# Shaping a minibinder against a DUF429 protein

The target is a DUF429 domain-containing protein from the archaeon Methanocella. Its binding site spans helices and loops, where arginines lie beside aliphatic and aromatic side chains.

Target sequence: MGVDLAALPKNQTGACTLSDGEYSCTTLRSDEEILQYIRDANPAVIAFDAPLTLPRGRCCFDDACCGTRKIRECDRMLISRGHRVFPPGFSFMKQLTLRGVALRKILEAEGYRLIEVHPRTSMRILGHADFGASPRTEHERDACAAALVAKLYDEGLAEELGDDEGVIVIPKAPMK

The starting minibinder has 65 residues, with a helix followed by four strands.

Starting sequence: RLSWAEALARQRASGLPAYDEYDYEGEDEDEEDEYEEEDDDGYVLILRATRRDGKIRLRIRFERR

Folding the sequences together gives this model.
Amino acid sequence: MGVDLAALPKNQTGACTLSDGEYSCTTLRSDEEILQYIRDANPAVIAFDAPLTLPRGRCCFDDACCGTRKIRECDRMLISRGHRVFPPGFSFMKQLTLRGVALRKILEAEGYRLIEVHPRTSMRILGHADFGASPRTEHERDACAAALVAKLYDEGLAEELGDDEGVIVIPKAPMK
Amino acid sequence: RLSWAEALARQRASGLPAYDEYDYEGEDEDEEDEYEEEDDDGYVLILRATRRDGKIRLRIRFERR
């Protein structure tokens, strides 16, 4: 399963179930809709296009509370490989990161396996994928890319970048 | 551990621009984020995100100091 999480419930979240090579997409908005979709599908692995962890030592983005870190080691590792990622602590990312962290806590407590992915990087590594006719929006297409990475992860064809602070999962380089 | 000189070399070899652009919902404001980190060799990673005209641009630069 892949989820292209939006920062706010008023915005579109893309969701994709990948089963037997078939992509099935929908658009969701509220946290309750996202949680219910996941519970109904009961996926083995859920790939989120959002930060699922805060920078080390942080519990929030109040700089008076727990420091001023904006970036994680996994984000640095992605950048060092020539890829592009927004730090979780950038102003435009804070709400998305907090939403991702909150959903991760709920879903992990229910026994789901979550991975953090980056669809734009993953598609650059893979080069091409055919998602069929199901995705109707860019959010749903990004959810398809996330679902593909979840499948590759489950097949042992993905790489984990990071440490105990956070991990981003990317595809292994294609066979050439 | 990490080398920004090597990261710069990978960025140049990719042939891709030093920035990415994303659609953003909201009004144009003076929302600007910056992050700098120096490595042991005196190279500095500079990340800058700017919002303009419904888009966010992430610029990734490396400077020798």
């Amino acid at each position: 399963m892949g989820v292209d999480l939006a920062a706010l419930p008023k915005n579109q979240t893309g969701a994709c179930t990948l089963s037997d090579g078939e992509y099935s997409c929908t658009t969701l908005r509220s946290d309750e809709e996202i949680l219910q979709y996941i519970r109904d599908a009961n996926p083995a692995v859920i790939a989120f296009d959002a930060p699922l962890t805060l920078p080390r030592g942080r519990c929030c983005f109040d700089d008076a509370c727990c420091g001023t870190r904006k970036i994680r080691e996994c984000d640095r590792m992605l950048i060092s490989r020539g890829h592009r990622v927004f730090p979780p602590g950038f102003s435009f990312m804070k709400q998305l990161t907090l939403r991702g962290v909150a959903l991760r806590k709920i879903l992990e407590a229910e026994g789901y396996r979550l991975i953090e992915v980056h669809p734009r990087t993953s598609m650059r590594i893979l080069g091409h994928a055919d998602f069929g006719a199901s995705p109707r929006t860019e959010h749903e297409r990004d959810a398809c890319a996330a679902a593909l990475v979840a499948k590759l992860y489950d097949e042992g064809l993905a790489e984990e970048l990071g440490d105990d602070e956070g991990v981003i999962v990317i595809p292994k380089a294609p066979m050439k | 551990r990490l080398s920004w000189a090597e990261a710069l070399a990978r960025q140049r070899a990719s042939g891709l621009p030093a920035y990415d652009e994303y659609d953003y919902e909201g009004e144009d404001e003076d929302e600007e984020d910056e992050y700098e980190e120096e490595d042991d060799d005196g190279y500095v990673l500079i990340l800058r995100a700017t919002r303009r005209d419904g888009k966010i641009r992430l610029r990734i630069r490396f400077e020798r100091r």

All structures and changes in binding described here come from computation, not experiment. Each design is made from, and compared with, the best one so far, called the template. Its mutations carry forward only if it ranks better. Lys10, Asn11 and all residues numbered above 65 belong to the target; the rest belong to the binder.

## The helix and strands around target Arg76 to Phe92

The first design, Ala7Leu/Glu21Gln, ranks far worse than the starting template. In the template, helix residue Ala7 rests against target Ser80, and the backbone of Glu21 hydrogen-bonds to Arg120. Leucine may crowd the helix contact, but the variant cannot be placed reliably, and neither mutation can be singled out.

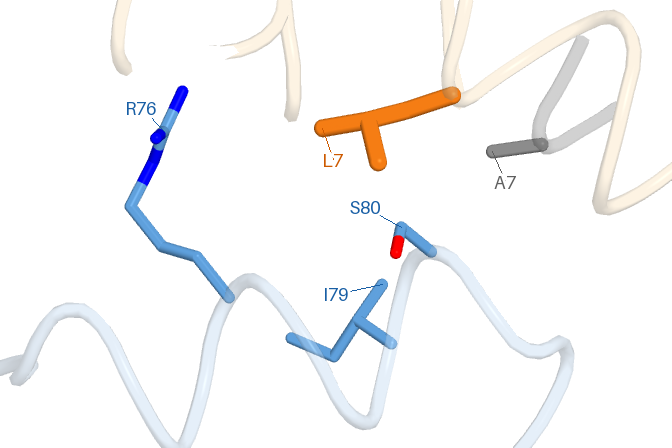
Ala7Leu beside target Arg76, Ile79 and Ser80, with the old side chain gray, the new one orange and target residues blue. Throughout, dashed lines are the polar contacts of just the one model drawn; the text goes by what most predictions agree on, which may be fewer bonds.

Arg10Val/Leu47Phe is predicted to bind worse. Valine only grazes target Arg81, which the longer Arg10 lies against. On the third strand, Phe47 keeps leucine's contacts with Ile79, Pro87 and Phe90 and adds Val85, but binder Ala49 and Leu58 lose contacts, suggesting that the ring displaces its neighbors.

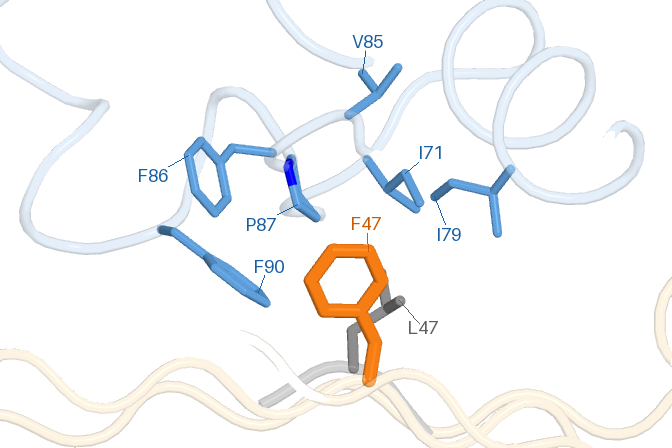
Leu47Phe among target Ile79, Val85, Pro87 and Phe90.

With Glu37Leu/Ile56Val, the design ranks far worse. Leucine cannot form the salt bridge between second-strand Glu37 and target Arg76, while valine trims a fourth-strand side chain that meets Phe86 and Phe92. Either could matter, as no dependable binding arrangement emerges.

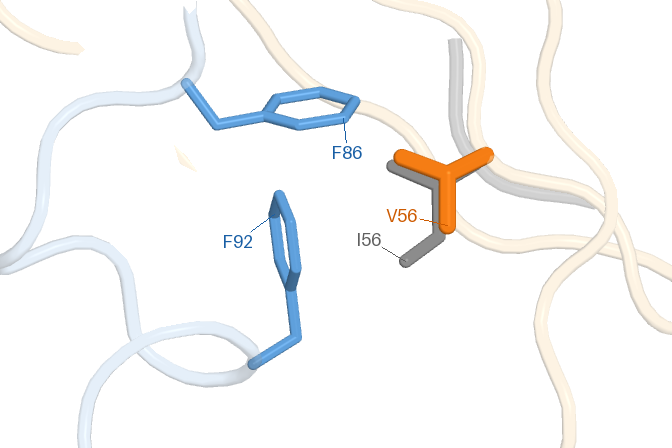
Ile56Val beside target Phe86 and Phe92.

Glu37Asp/Leu45Thr is predicted to impair binding greatly. Aspartate keeps the charge facing target Arg76 but shortens its reach, and threonine puts a smaller, polar group where third-strand Leu45 covers Ile79. The variant's placement is uncertain, so its new contacts are unknown.

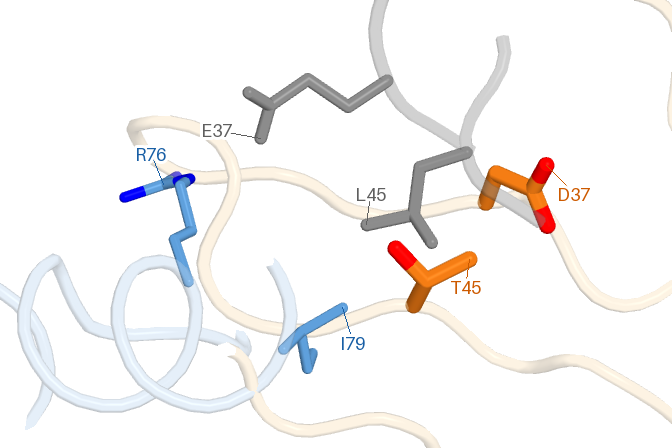
Glu37Asp/Leu45Thr laid onto the template's pose, with target Arg76 and Ile79.

On the fourth strand, Leu58Trp/Ile60Tyr ranks worse. Both positions still touch target Arg84, and Trp58 keeps Phe86, but it loses Val85. Binder Glu25 also loses its hydrogen bond to Asn11. The larger rings appear to add bulk without finding new partners.

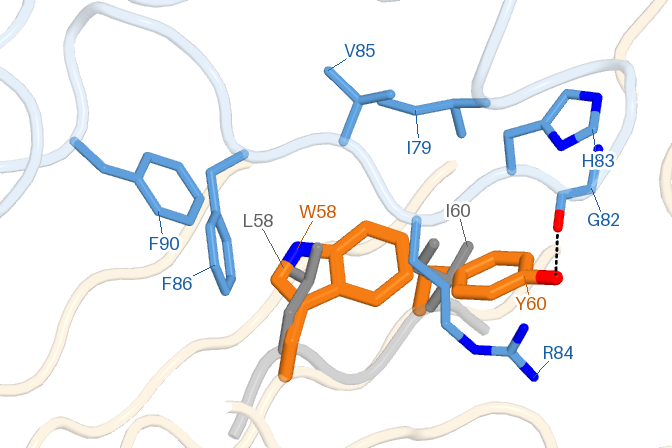
Leu58Trp/Ile60Tyr near target Arg84, Val85 and Phe86.

Near the amino terminus, Leu2Tyr/Arg10Asp is predicted to impair binding. Tyr2 extends leucine's contact with target Arg76 to Glu73 and Ser80. Asp10, despite its complementary charge, loses Arg81 and only brushes Ser80. As with valine, the side chain at position 10 may be too short.

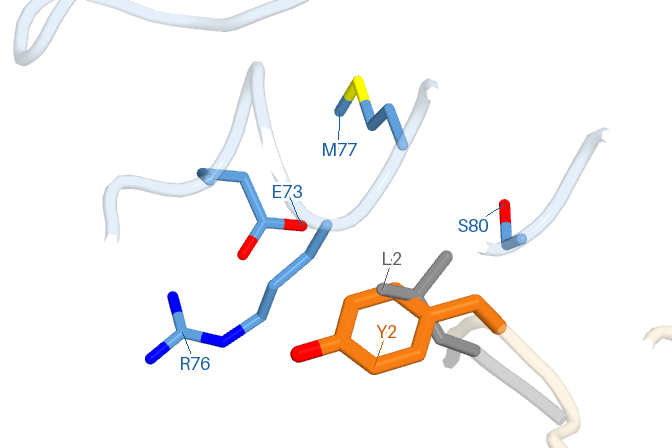
Leu2Tyr beside target Glu73, Arg76, Met77 and Ser80.

## The sheet against the target's loop and helix

Glu25Thr/Ile60Trp ranks worse. Trp60 keeps target Arg84, adds Ile79, Val85 and Phe86, and hydrogen-bonds to the Val85 backbone. However, loop residue Thr25 gives up the hydrogen bond to Asn11, and binder Leu47 loses Ile79. Gains around one large side chain can evidently come with losses elsewhere.

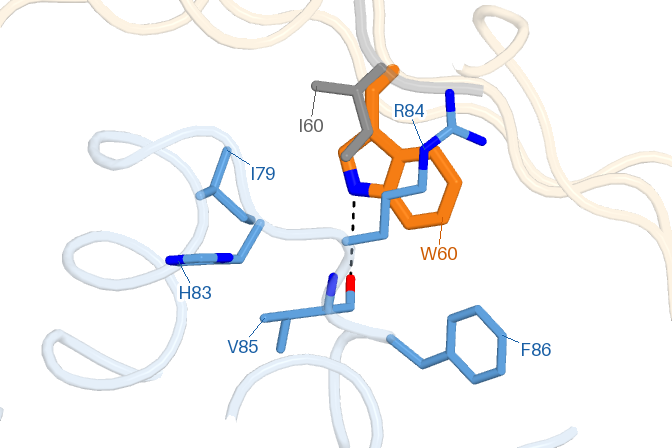
Ile60Trp with target Ile79, Arg84, Val85 and Phe86.

Glu31Asp/Ile60Gln is predicted to bind better and becomes the template. On the second strand, Asp31 exchanges contact with target Phe92 for a hydrogen bond to Ser91. Gln60 keeps Arg84, reaches Ile79 and hydrogen-bonds to the His83 backbone. Its slim chain and terminal amide plausibly suit an exposed loop backbone, although either mutation could supply the gain.

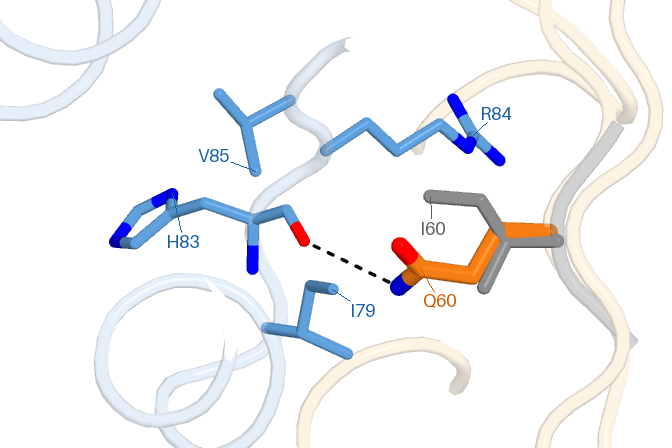
Ile60Gln with target Ile79, His83, Arg84 and Val85.

Pro17Glu/Glu37Arg ranks far worse than this new template. Arg37 would put a positive charge opposite target Arg76, replacing a salt bridge with likely repulsion. Removing Pro17 may also loosen a loop whose backbone bonds to Arg84. Both explanations are tentative because the complex cannot be modelled with confidence.

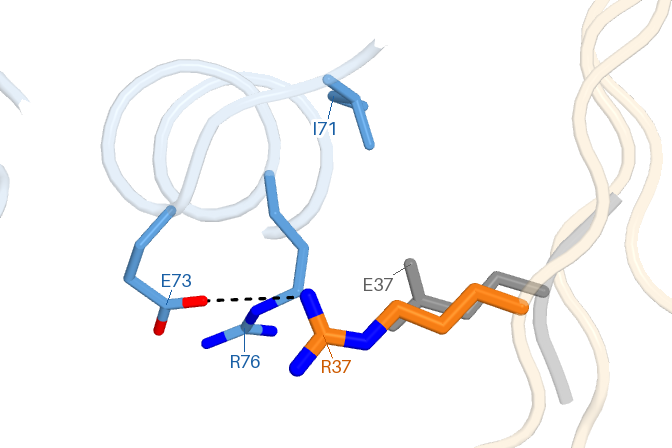
Glu37Arg near target Ile71, Glu73 and Arg76.

Glu37Asp/Leu58Phe is predicted to improve binding, and both mutations are kept. Asp37 loses glutamate's packing against target Arg76 but preserves the salt bridge. Phe58 retains Arg84 and Phe86 and trades Val85 for Pro87 and Phe90, nonpolar partners that tryptophan did not engage. Since Asp37 is tolerated here, Leu45Thr becomes the likelier cause of the earlier Glu37Asp/Leu45Thr result, though the templates differ.

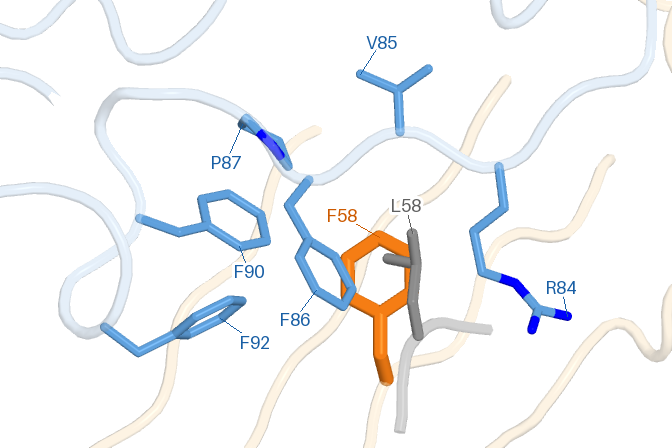
Leu58Phe among target Arg84, Phe86, Pro87 and Phe90.

## The binder's helix, loops and polar contacts

Ala13Glu/Leu16Arg is predicted to bind far worse. Helix position 13 has no lasting target contact in either form. In the following loop, Leu16 lies against target His83 and Arg124, whereas Arg16 bonds to the Gly82 backbone but brings its charge close to Arg84 and Arg124. Repulsion probably outweighs the new hydrogen bond.

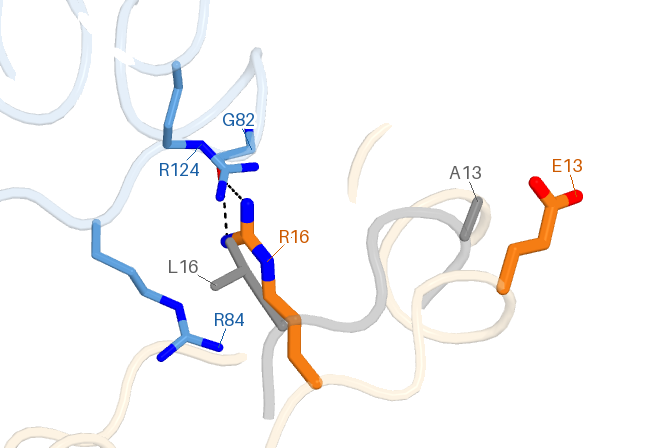
Ala13Glu/Leu16Arg with target Gly82, Arg84 and Arg124, the old binder laid onto the new pose.

The design carrying Asp20Trp/Asp33Met ranks far worse. First-strand Trp20 touches target Arg84 and Phe86 but forfeits the salt bridge to Arg84. Second-strand Met33 adds contact with Phe92 but loses aspartate's hydrogen bonds to the side chain and backbone of Ser91. Nonpolar contact seems a poor substitute for these polar interactions.

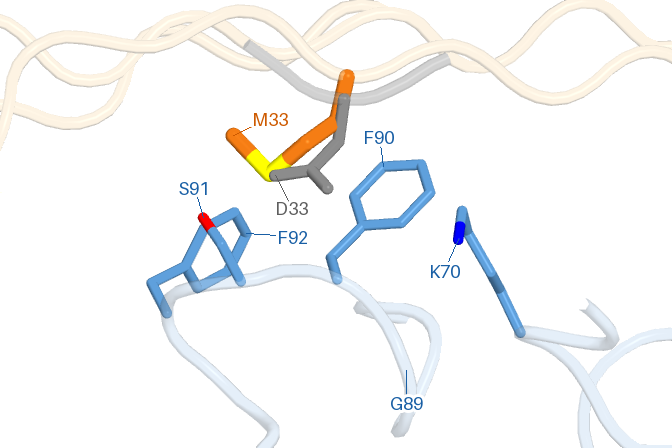
Asp33Met beside target Phe90, Ser91 and Phe92.

Trp4Phe/Ile56Val is predicted to impair binding severely. In the helix, Trp4 spans target Arg76, Ile79 and Ser80, while the smaller Phe4 holds no stable contact. Val56 still meets Phe92, as isoleucine does. This points toward the lost tryptophan, although Ile56Val also appears in an earlier design that ranks far worse and cannot be cleared.

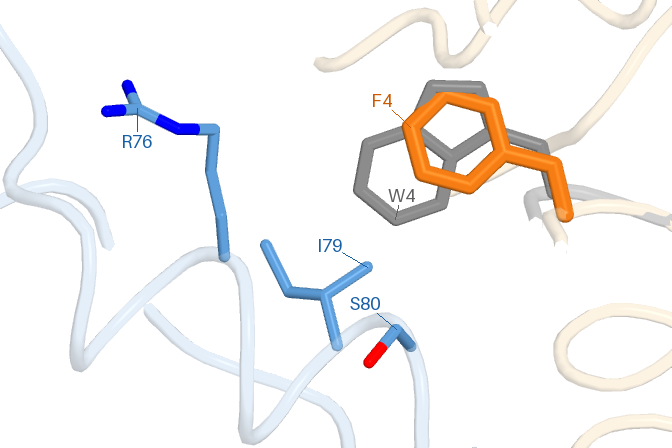
Trp4Phe beside target Arg76, Ile79 and Ser80.

Tyr19Trp/Tyr35Glu ranks worse. Either ring at position 19 merely skims target Arg84. On the second strand, Glu35 stays against Ile71 and Phe90 but loses tyrosine's hydrogen bond to Arg76 and forms no salt bridge in its place. Tyrosine probably fits because it offers both a nonpolar face and a polar tip.

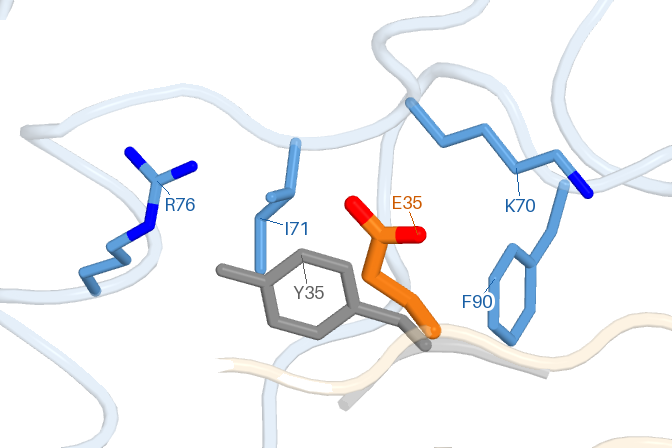
Tyr35Glu with target Lys70, Ile71, Arg76 and Phe90.

With Ser14Gln/Pro17Asp, the design is predicted to bind worse. Gln14 loses even serine's faint contact with target Gly82 and Arg124, and Asp17 lacks the backbone hydrogen bond to Arg84. Binder Leu2, Trp4 and Ala7 also shed contacts, consistent with proline's rigidity helping to position the loop and the preceding helix.

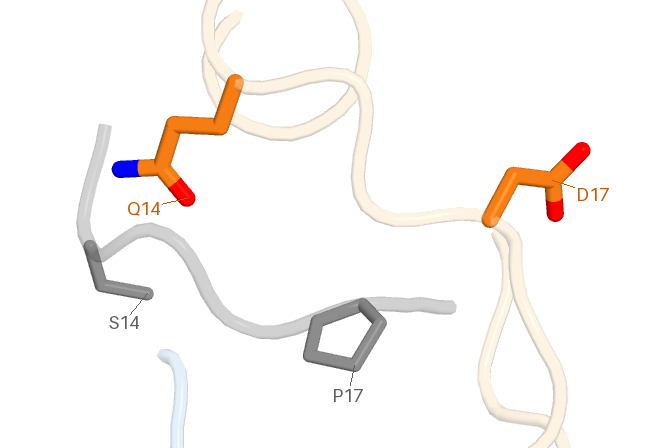
Ser14Gln/Pro17Asp, the old binder laid onto the new pose, with no target residue close enough to draw.

## The third strand and the rim of the interface

Arg1Asp/Leu47Phe ranks far worse. Position 1 makes no persistent contact before or after. Phe47 adds target Ile71 and Ile79 to leucine's Pro87 and Phe90, but binder Tyr22 loses its hydrogen bond to Arg84, and Leu2 leaves Ser80. Again the ring may disturb the wider fit, though the terminal charge reversal could contribute.

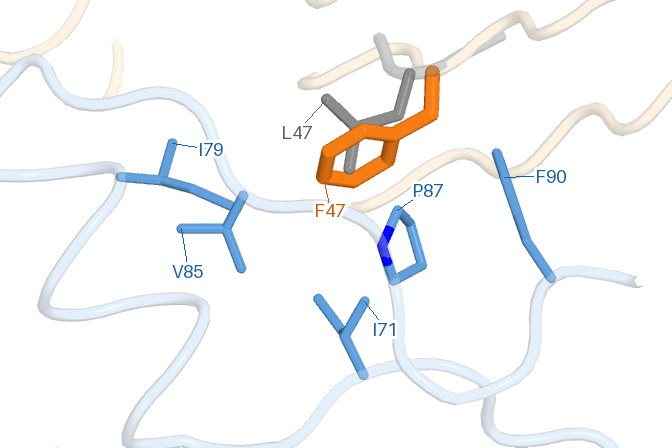
Leu47Phe among target Ile71, Ile79, Pro87 and Phe90.

Ser14Leu/Glu25Asp ranks better and is carried forward. Where serine hardly reaches the target, Leu14 settles against Gly82, His83 and Arg124. Asp25 hydrogen-bonds to Asn11, which Glu25 only brushes in the template. Added nonpolar surface on the helix and a shorter, less flexible acid in the loop may both help.

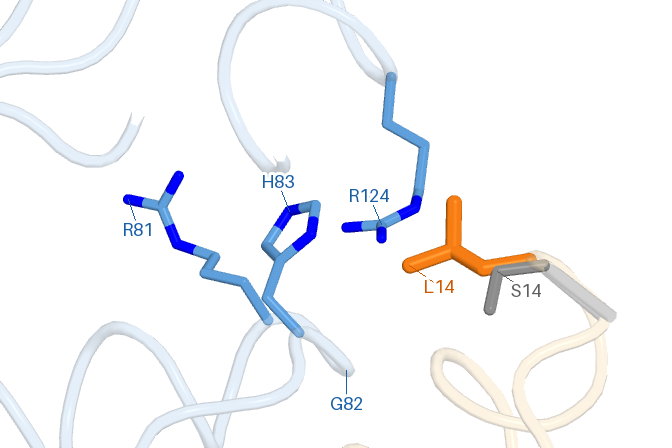
Ser14Leu beside target Arg81, Gly82, His83 and Arg124.

Leu45Trp/Arg48Phe is predicted to bind much worse. Trp45 keeps target Ile79 and adds Ile71, while Phe48 loses arginine's marginal contact with Phe90. Binder Tyr35, which also lies against Ile71, loses its hydrogen bond to Arg76, so the indole may be crowding it.

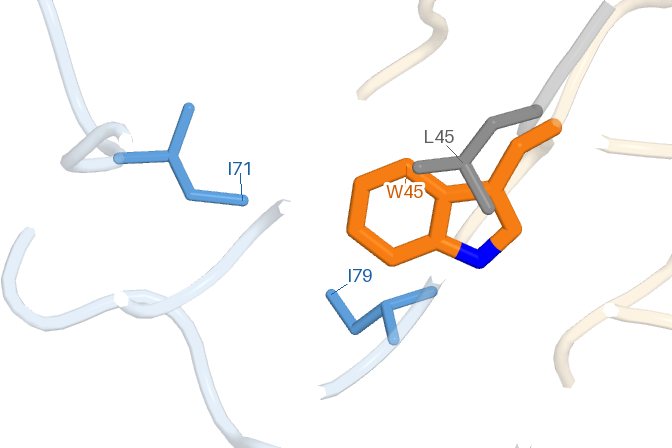
Leu45Trp beside target Ile71 and Ile79.

## The interface as a whole

The best design overall carries Ser14Leu/Glu25Asp/Glu31Asp/Glu37Asp/Leu58Phe/Ile60Gln. It ranks far better than the start, and its interface is predicted with confidence.

Final sequence: RLSWAEALARQRALGLPAYDEYDYDGEDEDDEDEYEDEDDDGYVLILRATRRDGKIRFRQRFERR

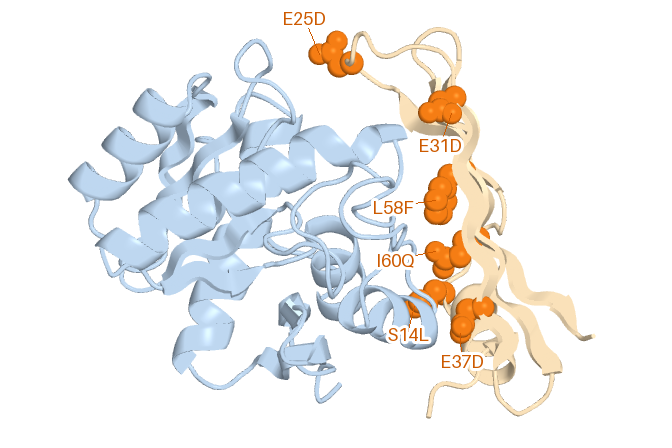
The final complex, with the target pale blue, the binder pale orange and side chains that differ from the start as orange spheres.

Because the mutations come in pairs, preferences at single positions remain inferences. The predictions favor closely sized nonpolar side chains across target Ile79, Phe86, Pro87, Phe90 and Phe92: leucine at binder positions 45 and 47, isoleucine at 56 and phenylalanine at 58. Along the helix, they favor Trp4 and a small Ala7 against Ser80, a long side chain at 10, and Leu14 against Gly82 and His83.

Around this core, the favored polar groups each have a specific partner: an acid at 37 and Tyr35 for target Arg76, Asp31 and Asp33 for Ser91, Asp25 for Asn11, and Gln60 for the backbone of His83 and Val85. Proline at 17 appears to support the backbone bond to Arg84.

The predictions disfavor positive charge at 16 or 37, the loss of these polar pairings, aromatic rings at 45, 47 or 60, and tryptophan at 58. On this surface, a bulkier side chain often touches more of the target while the design as a whole ranks worse.